Student: How does a binder grip a site where hydrophobic side chains lie among charged ones, across several strands and their loops? The target is a DUF1934 domain-containing protein from Streptococcus, and the binder is a helical miniprotein of 93 residues.

Target: MKIEITNEISSDGQLEKIKEVRDCQVYEKGDFSYLLYYNDENEKVIIKSNQSQMMMTRFSKPKTIMTFIAGQPQSFVIPTPLGLQQFQIDTHDYDFNLDDRTITLNYCLLQADGKETFATYRLEIKWYSDEQ

Starting binder: SMTIPERISRQAIRNVIILLSLTLANMGPVLTDDRIENLISALESQAAKMLPKGRRVVEELVDELREKIRTGEGSLREMFNKYMAKLMAVLNE

This is the structural model for those sequences.
């Protein structure tokens, strides 16, 4: 299986599009789909998703967890030399289509009080067979 | 006591530390050359607000990022950790 990740970043009126294609493994368990791949840093990434939410876990040191739920801001905490820094992931749209094997969403990163936007993103994830 | 330029410079330094930390945490799969260019632009914007010592540290980071674009060599994690440590040293003076 292949995973294709497209990230469109909107900042200061400029649009940047980044595309990544990797080998992946796909598992279905309960009402969740699990996508497992390794990034360019050779870190494991697990994308757990269903019709209502997506959780991306990157096995970096320390581990990074991002949770996306439309209309429900989710806490995102990172360690920094200044101490733990908390952000909110504010997901505006979320579409999971298992038949098309796609996930799409729009989100922004806000500071913890929800008042200041760091950047706005559109994320598209597709997975497909590479044997054809 | 701190002057207004010192307060502005110190906040810009903190913003760079947070930006680098967030980039490592948020940008799981790949930093392409285009994403590194956007990061450079954000770093230069913050450096313009700094007093000379902090500004020079960020200028060195930018130079190293440009070299990474040119060669494809190096670890962003090691680079960012090095420069965050240097910026922390400036804050602690």

Tutor: It has to balance covering nonpolar surface against the cost of taking water from charges. Every structure and outcome here is computed, and none is measured. Each step mutates the best design so far, which we call the template.

Student: Step 1 makes I18V and L22F in helix 1. Binder Ile18 rests on target Leu82 and Phe87, and Leu22 on target Phe76, Ile78, Phe87 and Phe118. What happens?

Tutor: The variant ranks lower and has no reliable placement on the target. Valine may be too short or phenylalanine too bulky, but the pair doesn't separate those possibilities.

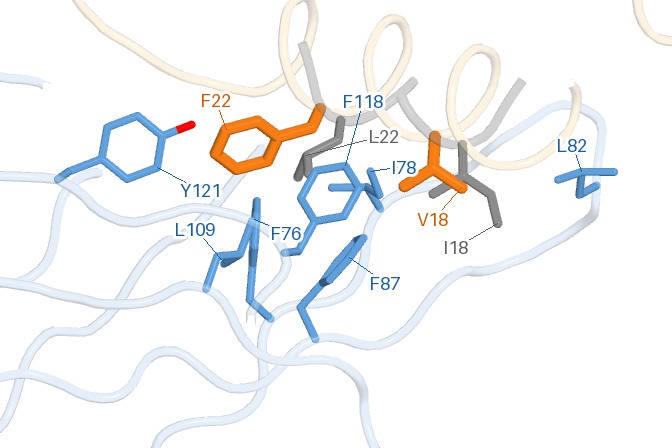
L22F and I18V near target Phe76, Ile78, Leu82 and Phe87, with old side chains gray, new ones orange and target residues blue. In every panel, a dashed line is a polar contact in that particular model; the text follows the consensus of the predictions, so the two can differ.

Student: Step 2 pairs L24I in helix 1 with D34E in helix 2. Leu24 makes a backbone hydrogen bond to target Arg58, and Asp34 grazes target Glu16.

Tutor: Predicted affinity is about the same, so the template stays. Glu34 settles against Glu16, but Ile24 only brushes Arg58, and binder Val30 leaves target Asp40. Gains and losses may cancel.

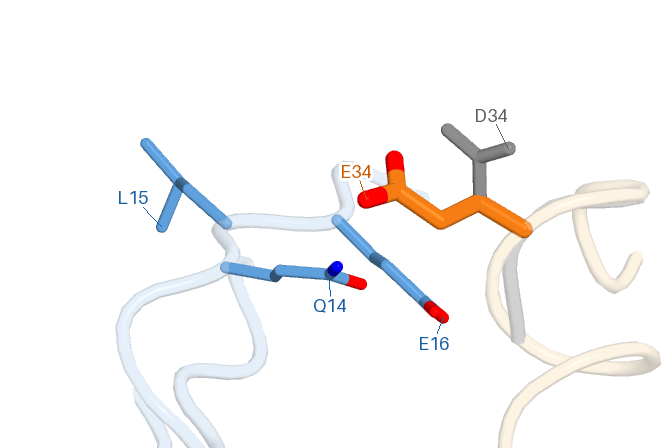
D34E beside target Gln14, Leu15 and Glu16, with the old binder laid onto the new pose.

Student: Step 3 is S21F with L24W. Ser21, in helix 1, sits against target Thr80, while Leu24 has its backbone bond to Arg58.

Tutor: Predicted affinity falls, and no convincing complex forms. Two large rings may crowd a stretch where the helix runs close to the target.

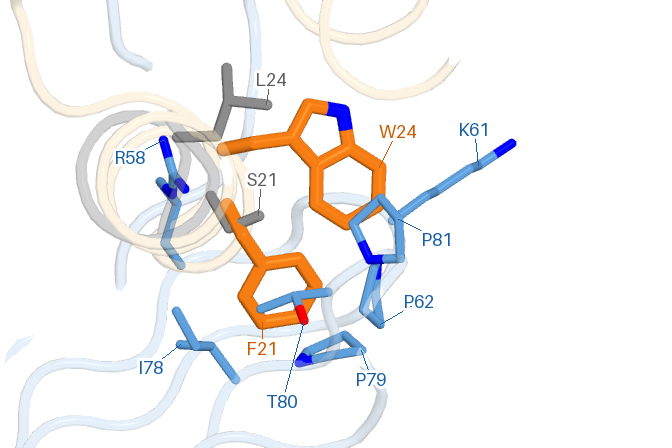
S21F and L24W laid onto the earlier design's pose, near target Arg58, Ile78 and Thr80.

Student: What about S21N and P29N in step 4? Ser21 meets Thr80, and Pro29, in the loop after helix 1, touches target Glu20.

Tutor: This ranks lower, with the binder's position uncertain. Both larger replacements for Ser21 accompany a drop, which suggests limited room, though neither comes alone. Losing proline could also loosen the loop.

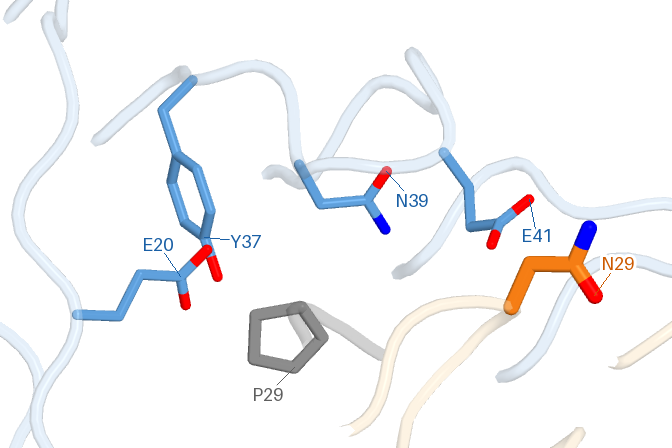
P29N laid onto the earlier design's pose, near target Glu20, Tyr37, Asn39 and Glu41.

Student: Step 5 combines V30N and D34G. Val30, in that loop, lies against target Asp40, and Asp34 skims Glu16.

Tutor: It ranks higher and becomes the template. Asn30 still meets Asp40, Gly34 hardly reaches Glu16, and binder Arg35 gains contact with target Ile9. An amide may suit the acidic neighbor better, or removing Asp34 may ease repulsion from Glu16.

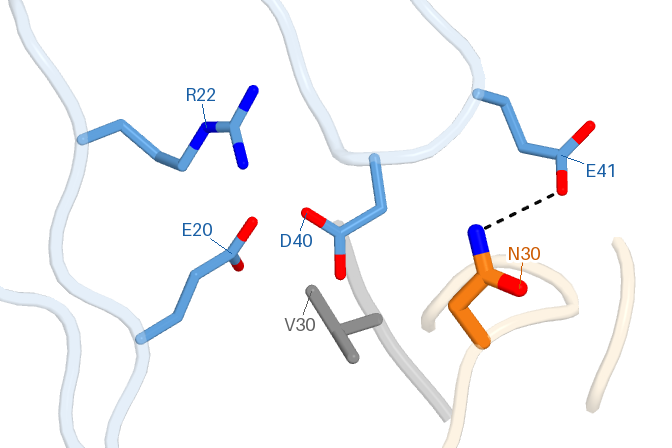
V30N among target Glu20, Arg22, Asp40 and Glu41.

Student: Step 6 brings N38Y in helix 2 and L91Y in helix 4. In this template, Asn38 only brushes target Gln14 and Glu16, and Leu91 just reaches Leu82.

Tutor: The ranking holds level, and neither is kept. Tyr38 lies on target Ser11, Gln14 and Glu16, and Tyr91 on Leu82. Extra contact at these margins seems to add little.

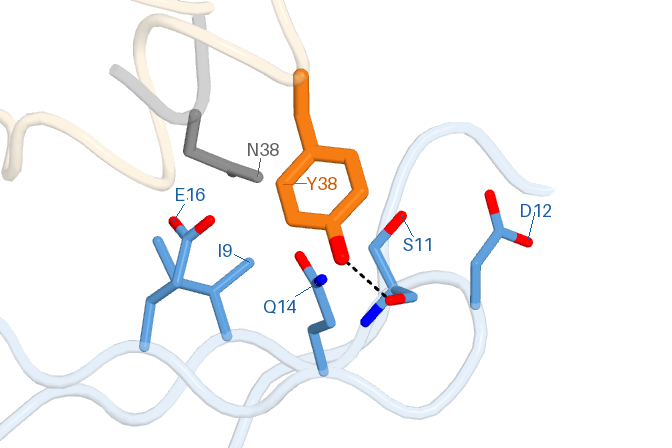
N38Y beside target Ser11, Gln14 and Glu16.

Student: Step 7 makes R35Q and M84V. Arg35, in helix 2, touches target Ile9, Glu16 and Ile18, with a backbone hydrogen bond to Glu16. Met84, in helix 4, covers target Pro81.

Tutor: Predicted affinity falls sharply, leaving no dependable pose. Valine may not reach Pro81, and glutamine may be a poor partner for the isoleucines. Either could be responsible.

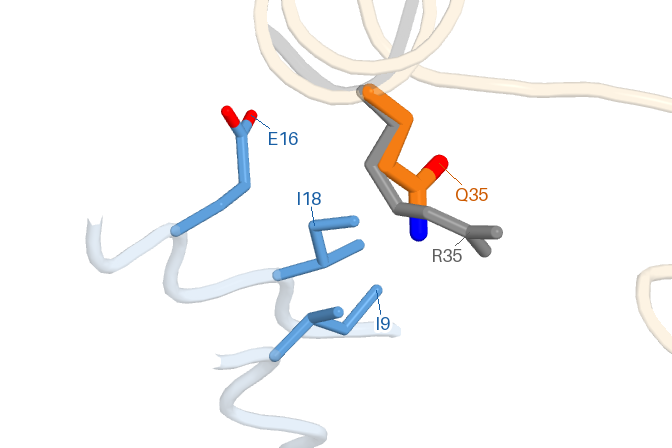
R35Q laid onto the earlier design's pose, by target Ile9, Glu16 and Ile18.

Student: Step 8 is L22K with M88I. Leu22 now contacts target Ile78, Phe87 and Leu109, and Met88, in helix 4, rests on target Pro81 and Leu82.

Tutor: The pair ranks far lower and cannot be placed with confidence. Burying lysine's charge among hydrophobic residues is a likely cost, although the branched isoleucine may contribute.

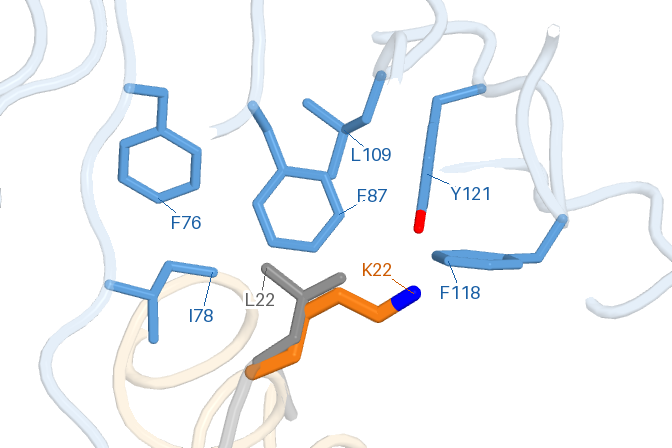
L22K amid target Phe76, Ile78, Phe87, Leu109 and Phe118.

Student: And I18V with L22G, in step 9? Binder Ile18 touches target Leu82, Gln85, Phe87 and Phe118, next to the patch under Leu22.

Tutor: There is a large fall in predicted affinity, and no clear binding arrangement. Both mutations remove nonpolar bulk, probably leaving the patch unfilled, and glycine also tends to destabilize helices.

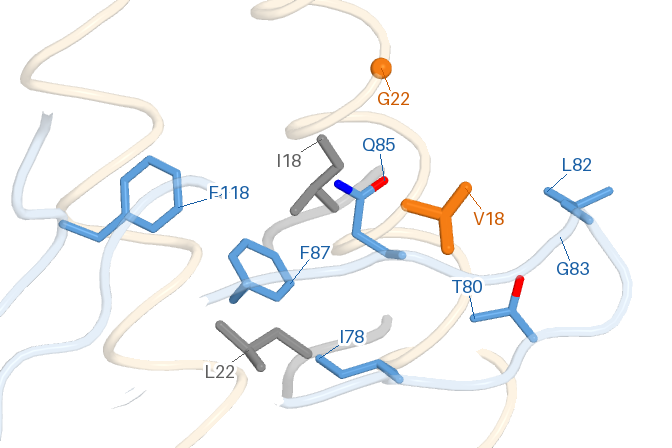
I18V and L22G facing target Ile78, Leu82, Gln85, Phe87 and Phe118.

Student: Step 10 is R35M alone. Arg35 lies across target Ile9, Glu16 and Ile18, with that backbone bond to Glu16.

Tutor: It ranks far higher, giving a new template. Met35 touches the same residues without the hydrogen bond. Elsewhere, binder Asn26 gains hydrogen bonds to target Tyr107 and Tyr121 and contact with Leu109. The isoleucines probably prefer a long nonpolar neighbor, which methionine supplies without arginine's charge or glutamine's polar tip.

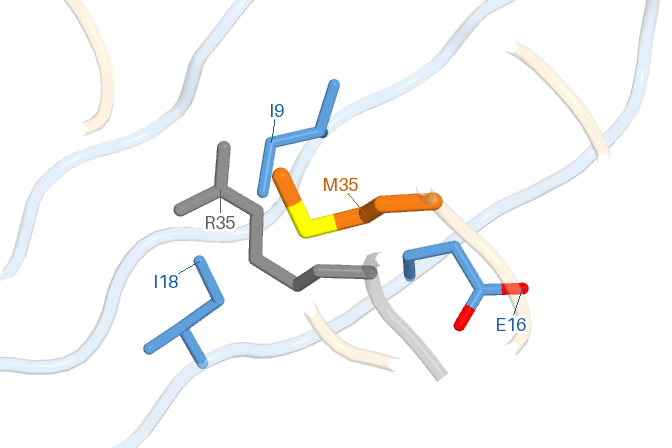
R35M against target Ile9, Glu16 and Ile18.

Student: Step 11 makes M27Y in helix 1, where Met27 touches target Ile9 and Tyr121.

Tutor: Predicted affinity falls, so methionine stays. Tyr27 keeps those partners, adds target Ile18 and hydrogen bonds to Tyr121. Binder Leu22 gains target Phe118, and Asn30 bonds to Asp40. However, Asn26 leaves Leu109, and binder Arg77 loses its salt bridge to target Glu43. Fitting the ring may shift the binder at a net cost.

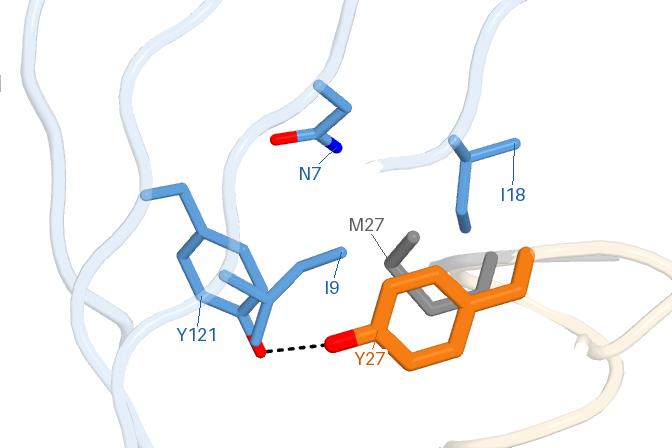
M27Y near target Asn7, Ile9, Ile18 and Tyr121.

Student: Step 12 is P29G. That loop proline now leans on target Glu41.

Tutor: The rank is essentially unchanged, as is the template. Gly29 has no lasting contact with the target, so proline's contact there appears dispensable.

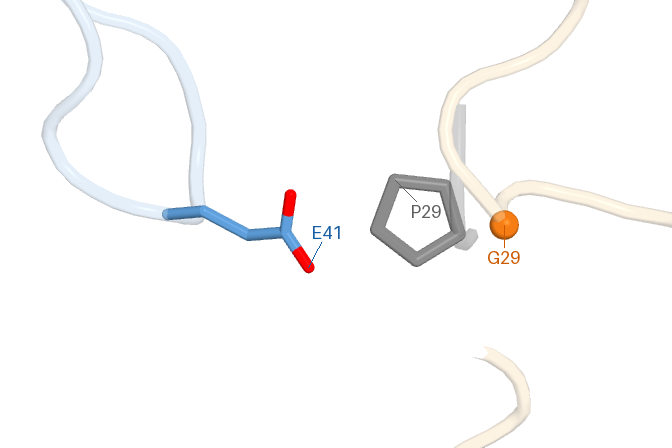
P29G beside target Glu41.

Student: Step 13 joins N26V and P29E. Asn26, in helix 1, bonds to Tyr107 and Tyr121 and touches Leu109, while Pro29 meets Glu41.

Tutor: Predicted affinity rises, and both mutations carry forward. Val26 nestles against target Phe76 and Tyr121. Glu29 touches Glu41 and makes a backbone hydrogen bond to it, despite their like charges. Binder Asn30 and Thr32 gain target Ile18, while Met27 loses Ile9 and Tyr121, and Arg77 loses Glu43 and nears Arg58. Nonpolar contact with the rings or a reseated loop may outweigh those costs, but neither mutation is isolated.

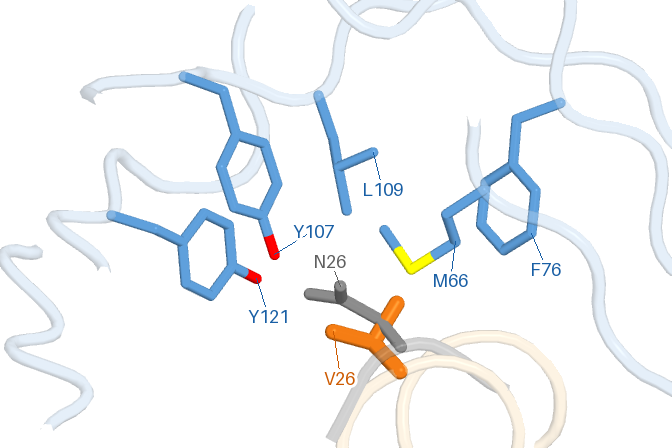
N26V among target Phe76, Tyr107, Leu109 and Tyr121.

Student: What does I18F do in step 14? Binder Ile18 sits on target Leu82, Gln85 and Phe87.

Tutor: It ranks lower. Phe18 keeps Gln85 and Phe87 but loses Leu82, suggesting that shape matters here as well as hydrophobicity.

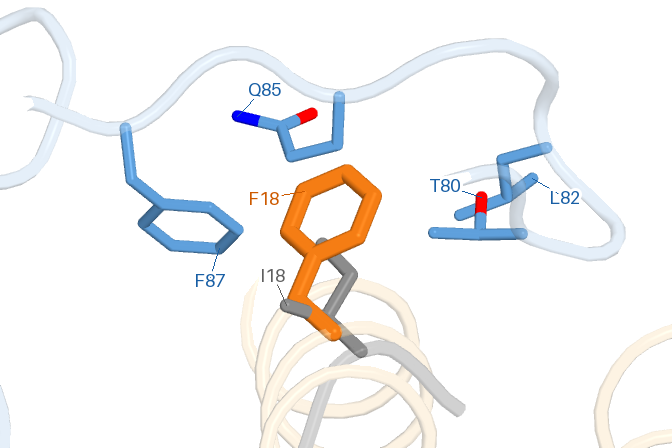
I18F near target Thr80, Leu82, Gln85 and Phe87.

Student: Step 15 combines I17N and N38Y. Ile17, in helix 1, covers target Pro81 and Leu82, and Asn38 lightly touches Ser11 and Gln14.

Tutor: Predicted affinity falls steeply. Asn17 retains only Leu82, and Tyr38 meets target Phe118. Lost nonpolar cover for Pro81 is the likelier cause, since N38Y appears in a neutral pair in step 6, though on a different template.

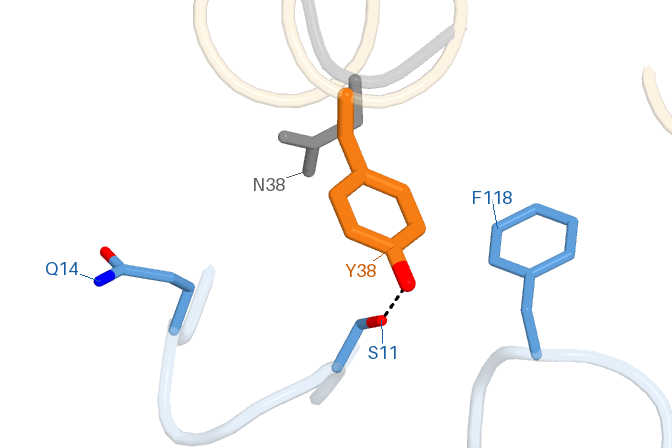
N38Y with target Ser11, Gln14 and Phe118.

Student: Step 16 is M84K alone, replacing the methionine on target Pro81.

Tutor: The variant ranks far lower, with no trustworthy pose. Pro81 seems to need a long nonpolar partner, which would also fit the drop when the shorter valine appears in step 7.

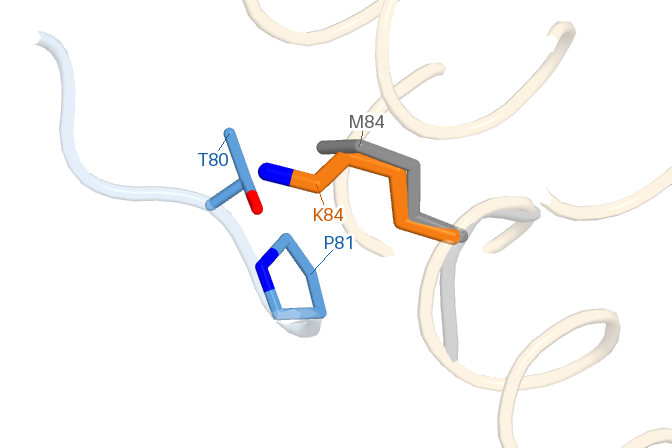
M84K laid onto the earlier design's pose, by target Thr80 and Pro81.

Student: Step 17 makes I17L and R77K. Ile17 touches Pro81 and Leu82. Arg77, in helix 4, now forms a salt bridge with target Glu41 and lies near the similarly charged Arg58.

Tutor: Predicted affinity hardly moves, and the template stands. Leu17 keeps both partners, Lys77 makes no steady contact, and binder Ile18 loses Phe87. Leucine appears to be an adequate substitute, and losing the salt bridge may be offset by less repulsion.

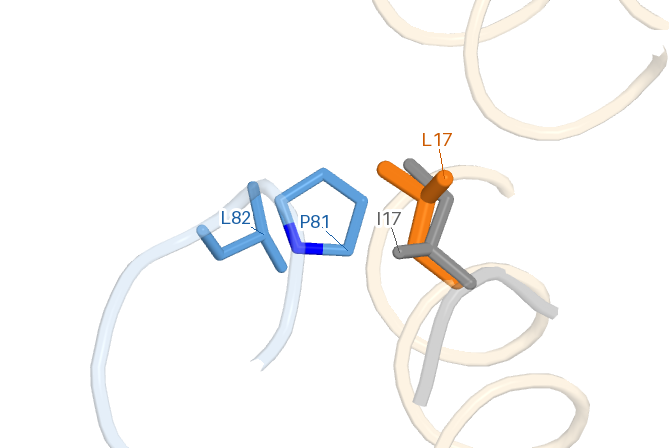
I17L against target Pro81 and Leu82.

Student: Which design is best overall?

Tutor: The template from step 13, carrying N26V, P29E, V30N, D34G and R35M. It ranks far higher than the start, and its interface is predicted with confidence.

Final binder: SMTIPERISRQAIRNVIILLSLTLAVMGENLTDGMIENLISALESQAAKMLPKGRRVVEELVDELREKIRTGEGSLREMFNKYMAKLMAVLNE

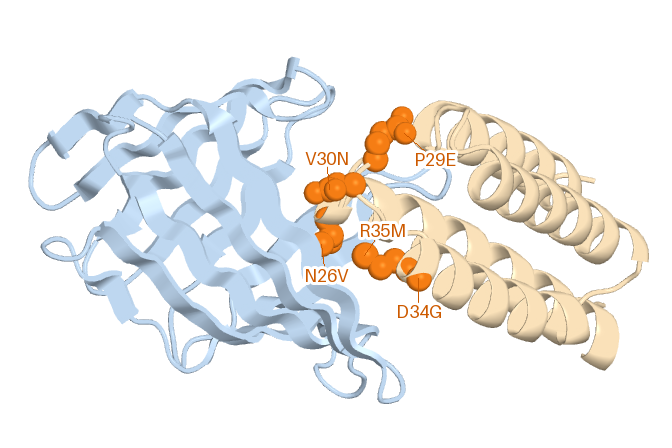
The final complex, with the target pale blue, the binder pale orange and side chains that differ from the start as orange spheres.

Student: So what does this target want from a binder?

Tutor: The predictions favor well-fitted nonpolar side chains in three areas. Binder Ile17, Met84 and Met88 cover the target's loop at Pro81 and Leu82. Binder Ile18, Leu22 and Val26 spread over the patch around target Phe76, Ile78 and Phe87. Met35, the clearest single gain, lies across target Ile9 and Ile18. Around them, a small Ser21 fits against target Thr80, binder Leu24 and Ala25 make backbone bonds to target Arg58, and the binder's polar loop bonds to target Glu16 and Glu41.

They disfavor lysine at binder position 84 and aromatic rings at 18 and 27. Less certainly, because the mutations come in pairs, they disfavor charge or glycine at 22, a polar residue at 17 and added bulk at 21. Matching the shape and polarity of each patch appears to matter more than adding contacts.